Mutating a minibinder against a UPF0102 protein

The starting design is an 89-residue helical minibinder, set against the UPF0102 protein F6R98_01345 from Gammaproteobacteria. Every structure and outcome here comes from computation, with nothing measured in the laboratory.

Target: MKGGAARRDNAHLVSGRQAEDCALTFLEKNGLRLLDRNFLCRGGEIDLIMLDGVQLVFVEVRFRSSSRFGGAAESVDGRKQARIARAASWYMSSRRLDCPARFDVVAVSPGNEELKVDWIPDAFHGGES

Starting design: SAIEDFKKFLSERYSKEEFEKIFQDFLEDLRNYDFDPDDDPSNFLKKFLKKYFGDEYEKAFNLFIKALKEGGKSNPIINFIKILSELSQ

Modelled complex:
């Protein structure tokens, strides 16, 4: 059933790509610059890689089907954090970027008329290794 | 100072608006560049400087390296990003 009437559900209108594009636009309006997106390496992946001045910002984009999402930092479990941190370390080495870094979460959820963005800077630390 | 000499060299050749485009181009080139493990990151910078400064690229590079040394800085990529960010604002 690919049927049209179901398209009125906001959860059906929001895809992972839509959430990622929304997060990117939001971060750019907040002065960050895109360096890379959908970075894949062995053992990890990163949704968005941004610059805030000279600080590297590794962004995990989360889509929720409900705007009542709370504790966005806690929704990225330790195994996922480790995978993101591993990918970040590889990215910095491979691009010769020897600079401060942080890990942000952007939670995207349905709102009344548009997507709701909850930006959590410095949401977790990549110090496990 | 060497950093001001370098910034002056750049700003005499390109406007603030042009530096925004140059900065975006730098980030795109950096994203697509394949650094060999033994590759000197300065080789990437020389290639980029040739694109925008032509026969003057070596002068631009030498001014930049001098600025890094005087500032006690070692990483050429992130410090070049810093300068482009400052010139494009």

The binder's helix 2 lies across the target's strands: Glu20 forms a salt bridge with target Arg33, while Phe23, Leu27 and Leu30 cover a patch made of target Arg33, Leu35 and Leu51. Binder Phe35, in the following loop, rests against target Arg95 and Arg96. Binder Asn75, also in a loop, hydrogen-bonds to the backbone of target Arg96. From helix 5, Ile77, Ile78 and Ile81 meet the target's nonpolar Leu51, Val54, Leu97 and Cys99.

Each step mutates the best binder so far, called the parent sequence, and is judged against it.

Step 1. What do Asp29Tyr, Ser74Lys, Asn75Ser and Ile78Val do to the starting design?

Result: a predicted gain, and this becomes the parent sequence. Lys74 and Ser75 both add hydrogen bonds to target Asp98, and Ser75 keeps the bond to target Arg96. Val78 leaves target Val54 for the Leu97 to Cys99 stretch, while Tyr29 makes no lasting contact. Better pairing between the two loops may explain the gain, though no mutation is isolated.

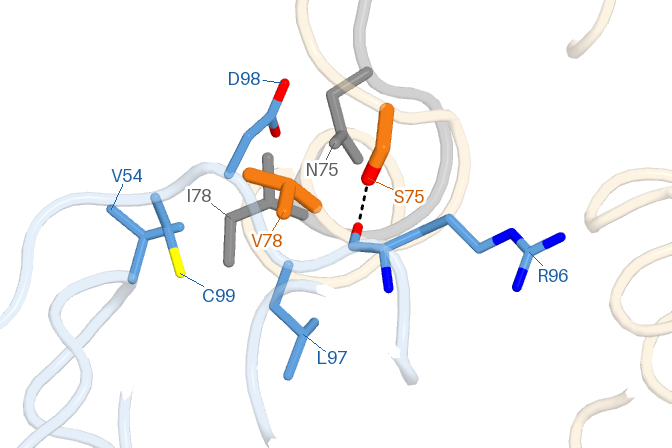
Ile78Val and Asn75Ser near target Val54 and Arg96 to Cys99, with old side chains gray, new ones orange and target residues blue. In every panel, a dashed line is a polar contact in that particular model; the discussion ignores those that don't recur across predictions.

Step 2. How does the binder fare with Ser75Asp, Val78Ile and Lys82Ala?

Result: predicted affinity rises sharply, and all three are carried forward. Isoleucine, one carbon larger than valine, reaches target Leu51, Val54 and Leu56 as well as Leu97 and Cys99. Asp75 bonds to the backbone of target Asp98, and Ala82, like the lysine before it, only grazes the target. Fuller burial of the nonpolar patch is a plausible cause.

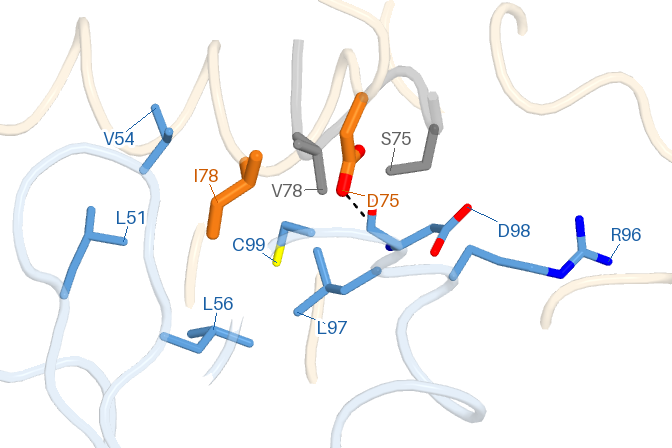
Val78Ile and Ser75Asp with target Leu51, Val54, Leu56 and Arg96 to Cys99.

Step 3. What follows from Glu20Thr and Leu30Ala in helix 2, with Ala82Met and Ser88Thr in helix 5?

Result: a large predicted loss. The binder can no longer be placed reliably, so its new contacts are unknown. Threonine lacks the charge that pairs Glu20 with target Arg33, and alanine offers target Arg95 less surface than Leu30 does, but the four mutations cannot be separated.

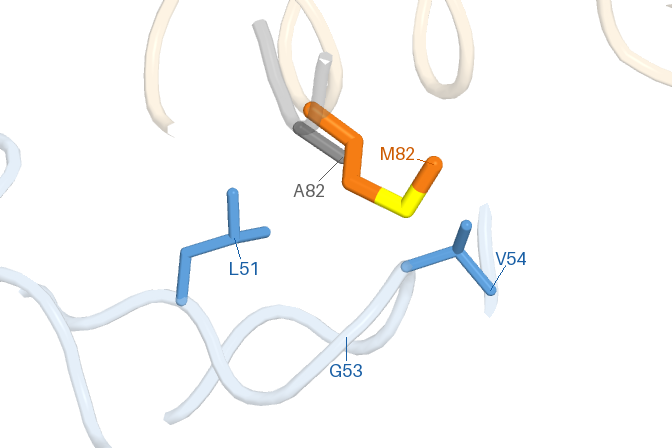
Ala82Met beside target Leu51, Gly53 and Val54.

Step 4. Do Glu20Gln, Phe23Gln and, at the chain's end, Gln89Trp help or hurt?

Result: they are expected to hurt badly. The salt bridge to target Arg33 disappears, as does the aromatic cover over target Arg33 and Leu35, and neither glutamine holds a contact. Trp89 does settle against that arginine, apparently without making up for the lost charge and ring.

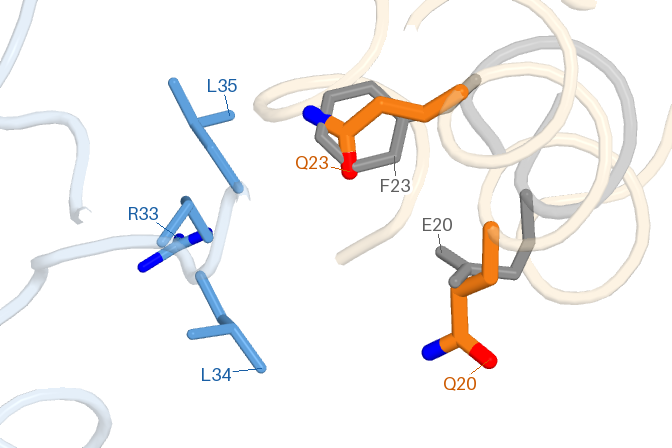
Phe23Gln and Glu20Gln beside target Arg33, Leu34 and Leu35.

Step 5. What is the effect of Lys21Glu, Asp75Asn, Ile78Ser and Ala82Gln?

Result: the modelled interaction gets much weaker. Ser78 gives up the isoleucine's nonpolar contacts and hydrogen-bonds to target Asp98 instead. Asn75 shifts its bond to the backbone of target Arg96, Gln82 meets target Val54, and position 21 stays off the interface. Exposed polar bonds, which compete with water, are probably a poor trade for hydrophobic burial.

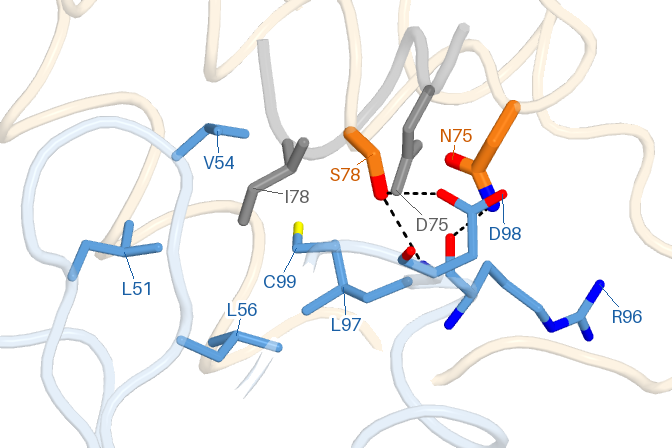
Ile78Ser and Asp75Asn with target Leu51, Val54, Leu56 and Arg96 to Cys99.

Step 6. How does Phe35His combined with Ala82Leu compare?

Result: predicted affinity holds about level, and the parent sequence stays. The more polar His35 lets go of target Arg95 and Arg96, whereas Leu82 spreads over target Leu51, Gly53 and Val54, which alanine only brushes. The effects may cancel, or both may be small.

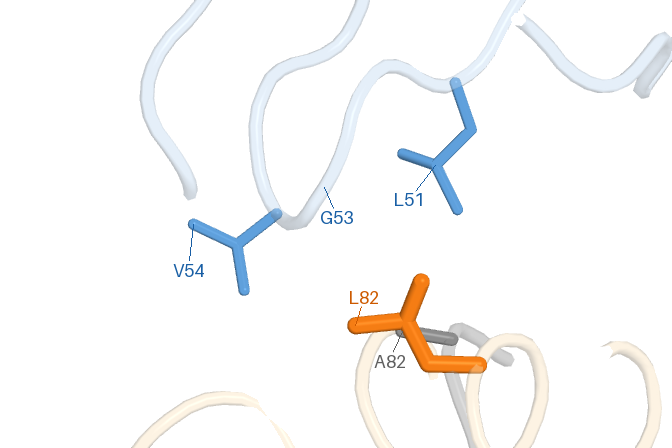
Ala82Leu beside target Leu51, Gly53 and Val54.

Step 7. What happens with Leu30Asn and Asp75Ser?

Result: the modelled interaction gets stronger, and this is the new parent sequence. Asn30 stays against target Arg95 and adds a hydrogen bond to its backbone, which a leucine side chain cannot make. Ser75 keeps the aspartate's contacts with target Asp98 without putting one negative charge near another. Either could account for the gain.

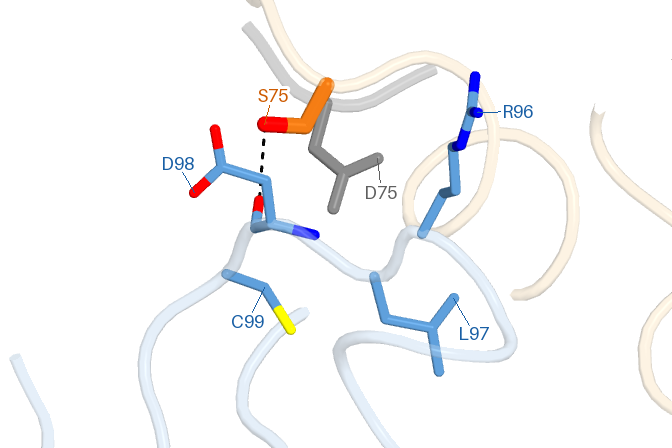
Asp75Ser beside target Arg96, Leu97, Asp98 and Cys99.

Step 8. Where do Glu20Asp, Phe23Glu and the loop mutation Pro37Leu leave the binder?

Result: it is expected to be a far weaker binder, with no dependable placement. Aspartate has less reach than Glu20 toward target Arg33, and glutamate is a poor partner for target Leu35, which Phe23 covers. Pro37 only skims target Arg96 but may stiffen its loop. Extra negative charge near the arginine does not rescue this combination.

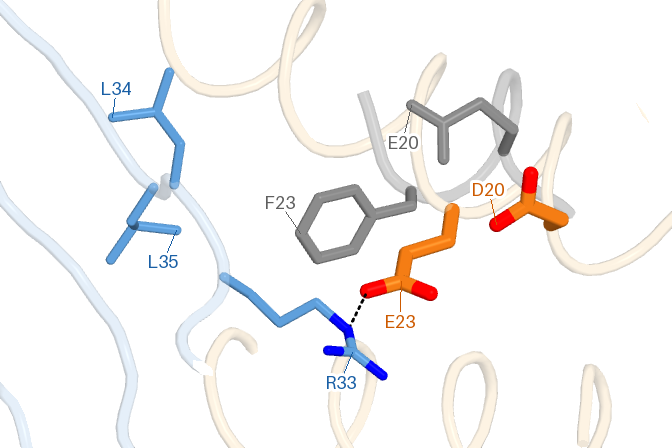
Phe23Glu and Glu20Asp beside target Arg33, Leu34 and Leu35.

Step 9. What do Leu27Ala and Asn30Arg, both in helix 2, bring?

Result: predicted affinity falls. Ala27 no longer reaches target Leu35, and Arg30 replaces the hydrogen bond to target Arg95 with a positive charge close to that arginine. Lost nonpolar contact and repulsion are both reasonable explanations.

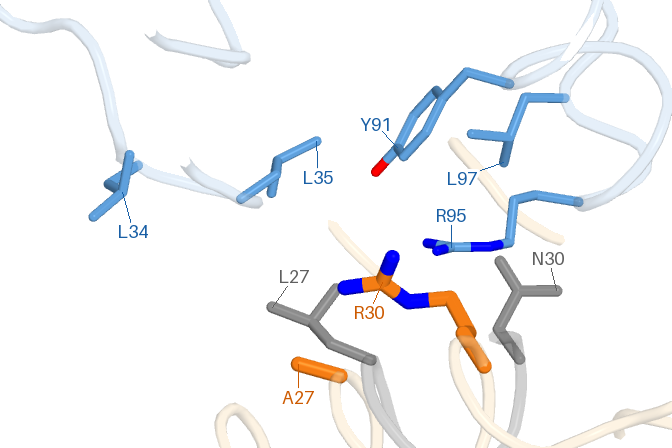
Asn30Arg and Leu27Ala with target Leu34, Leu35, Tyr91, Arg95 and Leu97.

Step 10. How does the design respond to Phe23His and Phe35Ala?

Result: a large predicted loss, leaving the binder's position uncertain. In the parent sequence, Phe23 covers target Arg33 and Leu35, and Phe35 lies along target Arg95 and Arg96. Both mutations remove hydrophobic surface. Step 6 tolerates histidine at 35, which casts some suspicion on position 23, although alanine is the more drastic replacement.

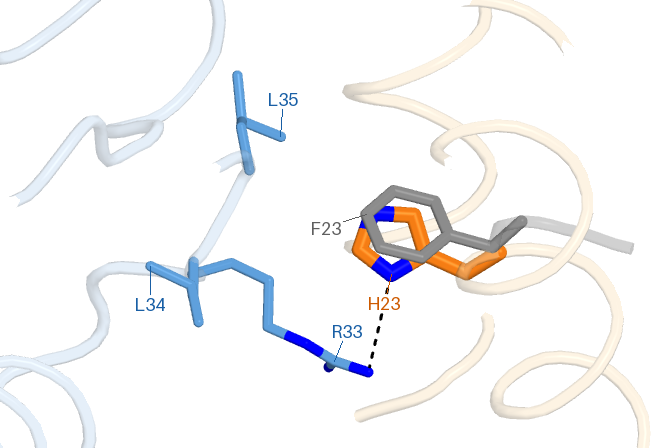
Phe23His beside target Arg33, Leu34 and Leu35.

Step 11. Is the binder better or worse with Asn30Trp, Phe35Tyr and Ser75Asn?

Result: it is expected to be a weaker binder. Trp30 keeps the backbone bond to target Arg95 and adds contact with target Leu35, Tyr91 and Leu97. However, Tyr35 loses target Arg95, Asn75 trades target Asp98 for Arg96, and binder Phe23 slips off target Leu35. The bulky indole may gain its contacts at its neighbours' expense.

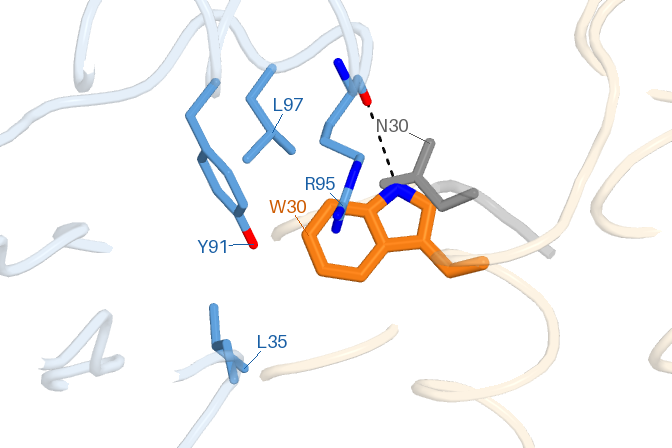
Asn30Trp among target Leu35, Tyr91, Arg95 and Leu97.

Step 12. What comes of Ser75Arg, Ile77Tyr and Ser88Trp?

Result: predicted affinity falls steeply, and no trustworthy arrangement emerges. In the parent sequence, Ser75 and Ile77 sit against target Asp98 and Leu97, while Ser88 only brushes target Arg33. All three replacements are larger, so crowding is a possible cause.

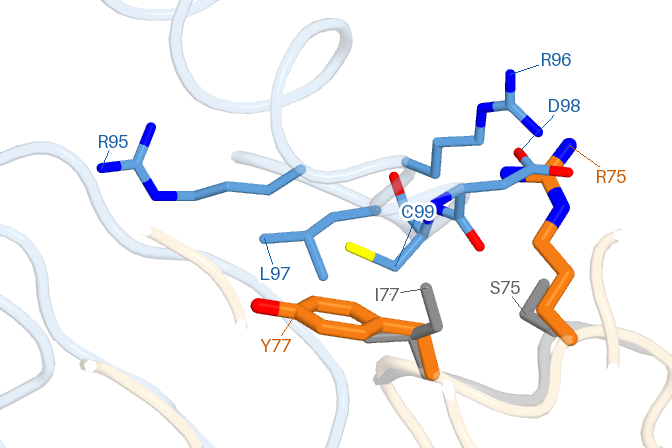
Ser75Arg and Ile77Tyr laid onto the earlier design's pose, near target Arg95 to Cys99.

Step 13. What about Arg31Lys together with Ser75Asn?

Result: the modelled interaction is essentially unchanged, so the parent sequence is kept. Lys31 still lies against target Arg95, without the close approach of like charges seen with arginine. Asn75 moves its hydrogen bond from the backbone of target Asp98 to that of Arg96. This suggests asparagine is tolerable here and is not the main problem in step 11.

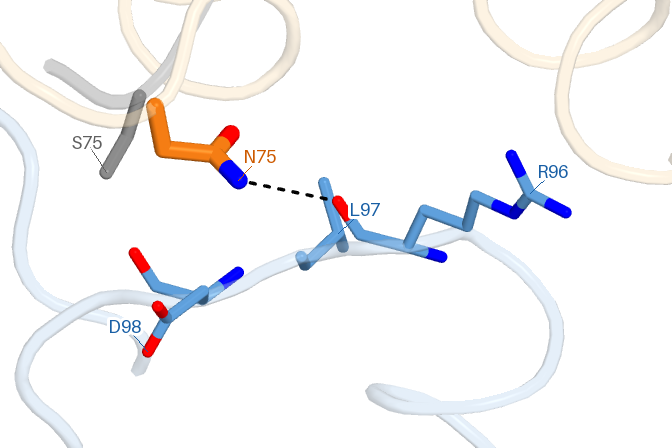
Ser75Asn beside target Arg96, Leu97 and Asp98.

Step 14. How do Arg31Ala, Ile78Val and Ala82Leu work out?

Result: they are expected to hurt. Ala31 removes a like-charge pairing but also most of the contact with target Arg95. Val78 keeps target Cys99 and loses Leu51, Val54 and Leu56, while Leu82 covers target Gly53 and Val54. Valine is compatible with a gain in step 1, but this step and step 2 suggest isoleucine fills the patch better.

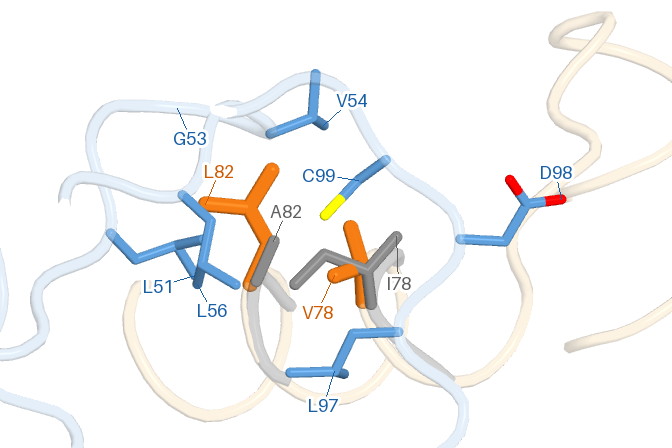
Ile78Val and Ala82Leu with target Leu51, Gly53, Val54, Leu56 and Leu97 to Cys99.

Step 15. What is the outcome of Phe23Ala, Phe35Trp and Ala82Asn?

Result: the modelled interaction gets far weaker, and the binder has no reliable position. Alanine strips away the ring that covers target Arg33 and Leu35. Tryptophan adds bulk where Phe35 meets target Arg95 and Arg96, and asparagine puts a polar group near target Val54. Position 23 is again a suspect, though not on its own.

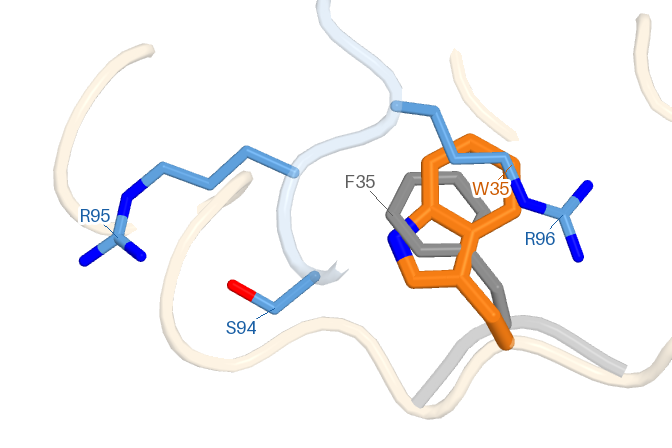
Phe35Trp laid onto the earlier design's pose, near target Ser94, Arg95 and Arg96.

Step 16. What do Glu20Asp and Ile78Thr do?

Result: a large predicted loss, with the placement left unresolved. Aspartate keeps the charge but may be too short for the salt bridge to target Arg33. Threonine keeps isoleucine's branching but brings a hydroxyl to the site facing target Leu51, Val54 and Leu56. Modest-looking mutations can evidently disturb both contact regions.

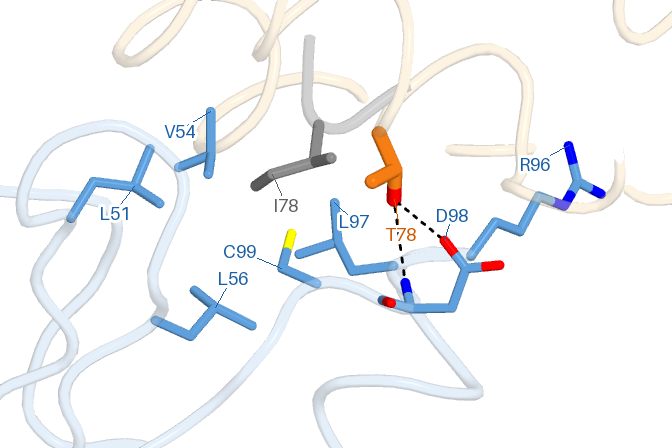
Ile78Thr with target Leu51, Val54, Leu56 and Arg96 to Cys99.

Step 17. How does the binder do with Gln24Leu, Ile77Val and Ile81Leu?

Result: predicted affinity falls. Val77 keeps target Leu97 and adds Arg96, positions 24 and 81 touch the target only lightly before and after, and binder Phe35 loses target Arg95. These small shifts do not clearly explain the loss.

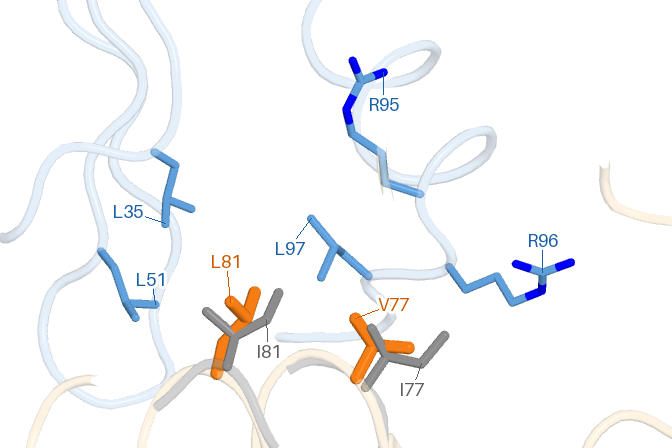
Ile77Val and Ile81Leu with target Leu35, Leu51 and Arg95 to Leu97.

Step 18. What follows from Leu27Phe, Pro37Ala and Ser85Asn?

Result: a predicted loss. Phe27 extends from target Leu35 to Asp36, Asn85 hydrogen-bonds to target Arg33, and binder Asp39 gains a salt bridge to target Arg96. Ala37 gives up only the proline's faint touch on that arginine. The contacts do not account for the outcome.

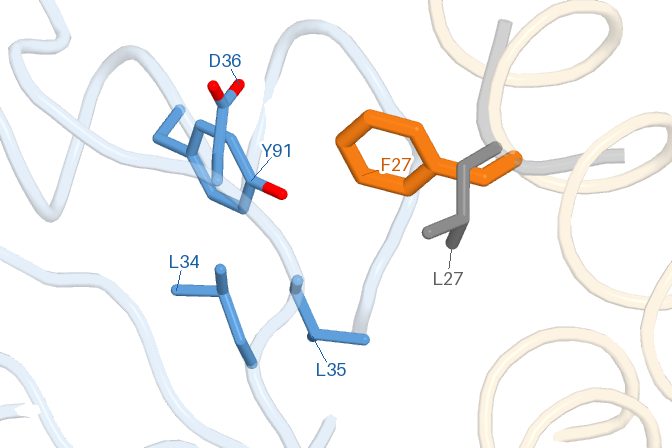
Leu27Phe with target Leu34, Leu35, Asp36 and Tyr91.

The best design is that of step 7, expected to be a far stronger binder than the start, with a confidently modelled interface. Its net mutations are Asp29Tyr, Leu30Asn, Ser74Lys, Asn75Ser and Lys82Ala.

Final design: SAIEDFKKFLSERYSKEEFEKIFQDFLEYNRNYDFDPDDDPSNFLKKFLKKYFGDEYEKAFNLFIKALKEGGKKSPIINFIAILSELSQ

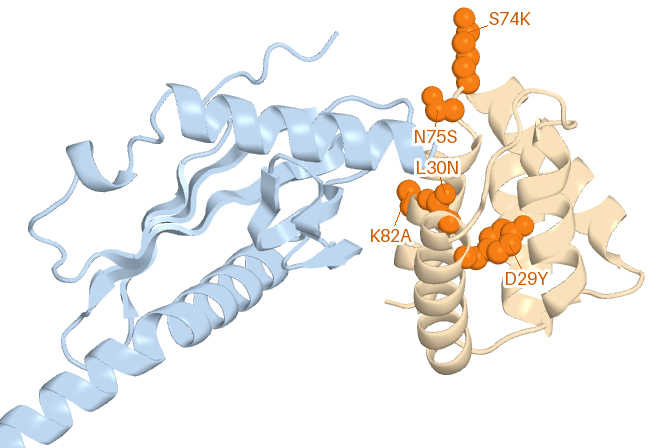
The whole final complex, target pale blue and binder pale orange, with side chains that differ from the start as orange spheres.

Since mutations always come in groups, the lessons are inferences. The predictions favor a long acidic side chain at binder position 20 for target Arg33, phenylalanine at 23 over target Arg33 and Leu35, and leucine at 27 against that same Leu35. Every variant altering 20 or 23 shows a large predicted loss. They also favor isoleucine at 78 for the patch around target Leu51, Val54 and Leu56, and at 77 for target Leu97.

Along the target's Arg95 to Asp98 stretch, the predictions favor compact polar side chains that bond to its backbone, namely Asn30 and Ser75, with binder Arg31 and Phe35 lying against target Arg95. Positions 31, 35 and 82 allow some variation. They disfavor shortening or neutralizing Glu20, replacing Phe23, making 78 polar, and putting arginine or bulky rings at 30, 75 or 77.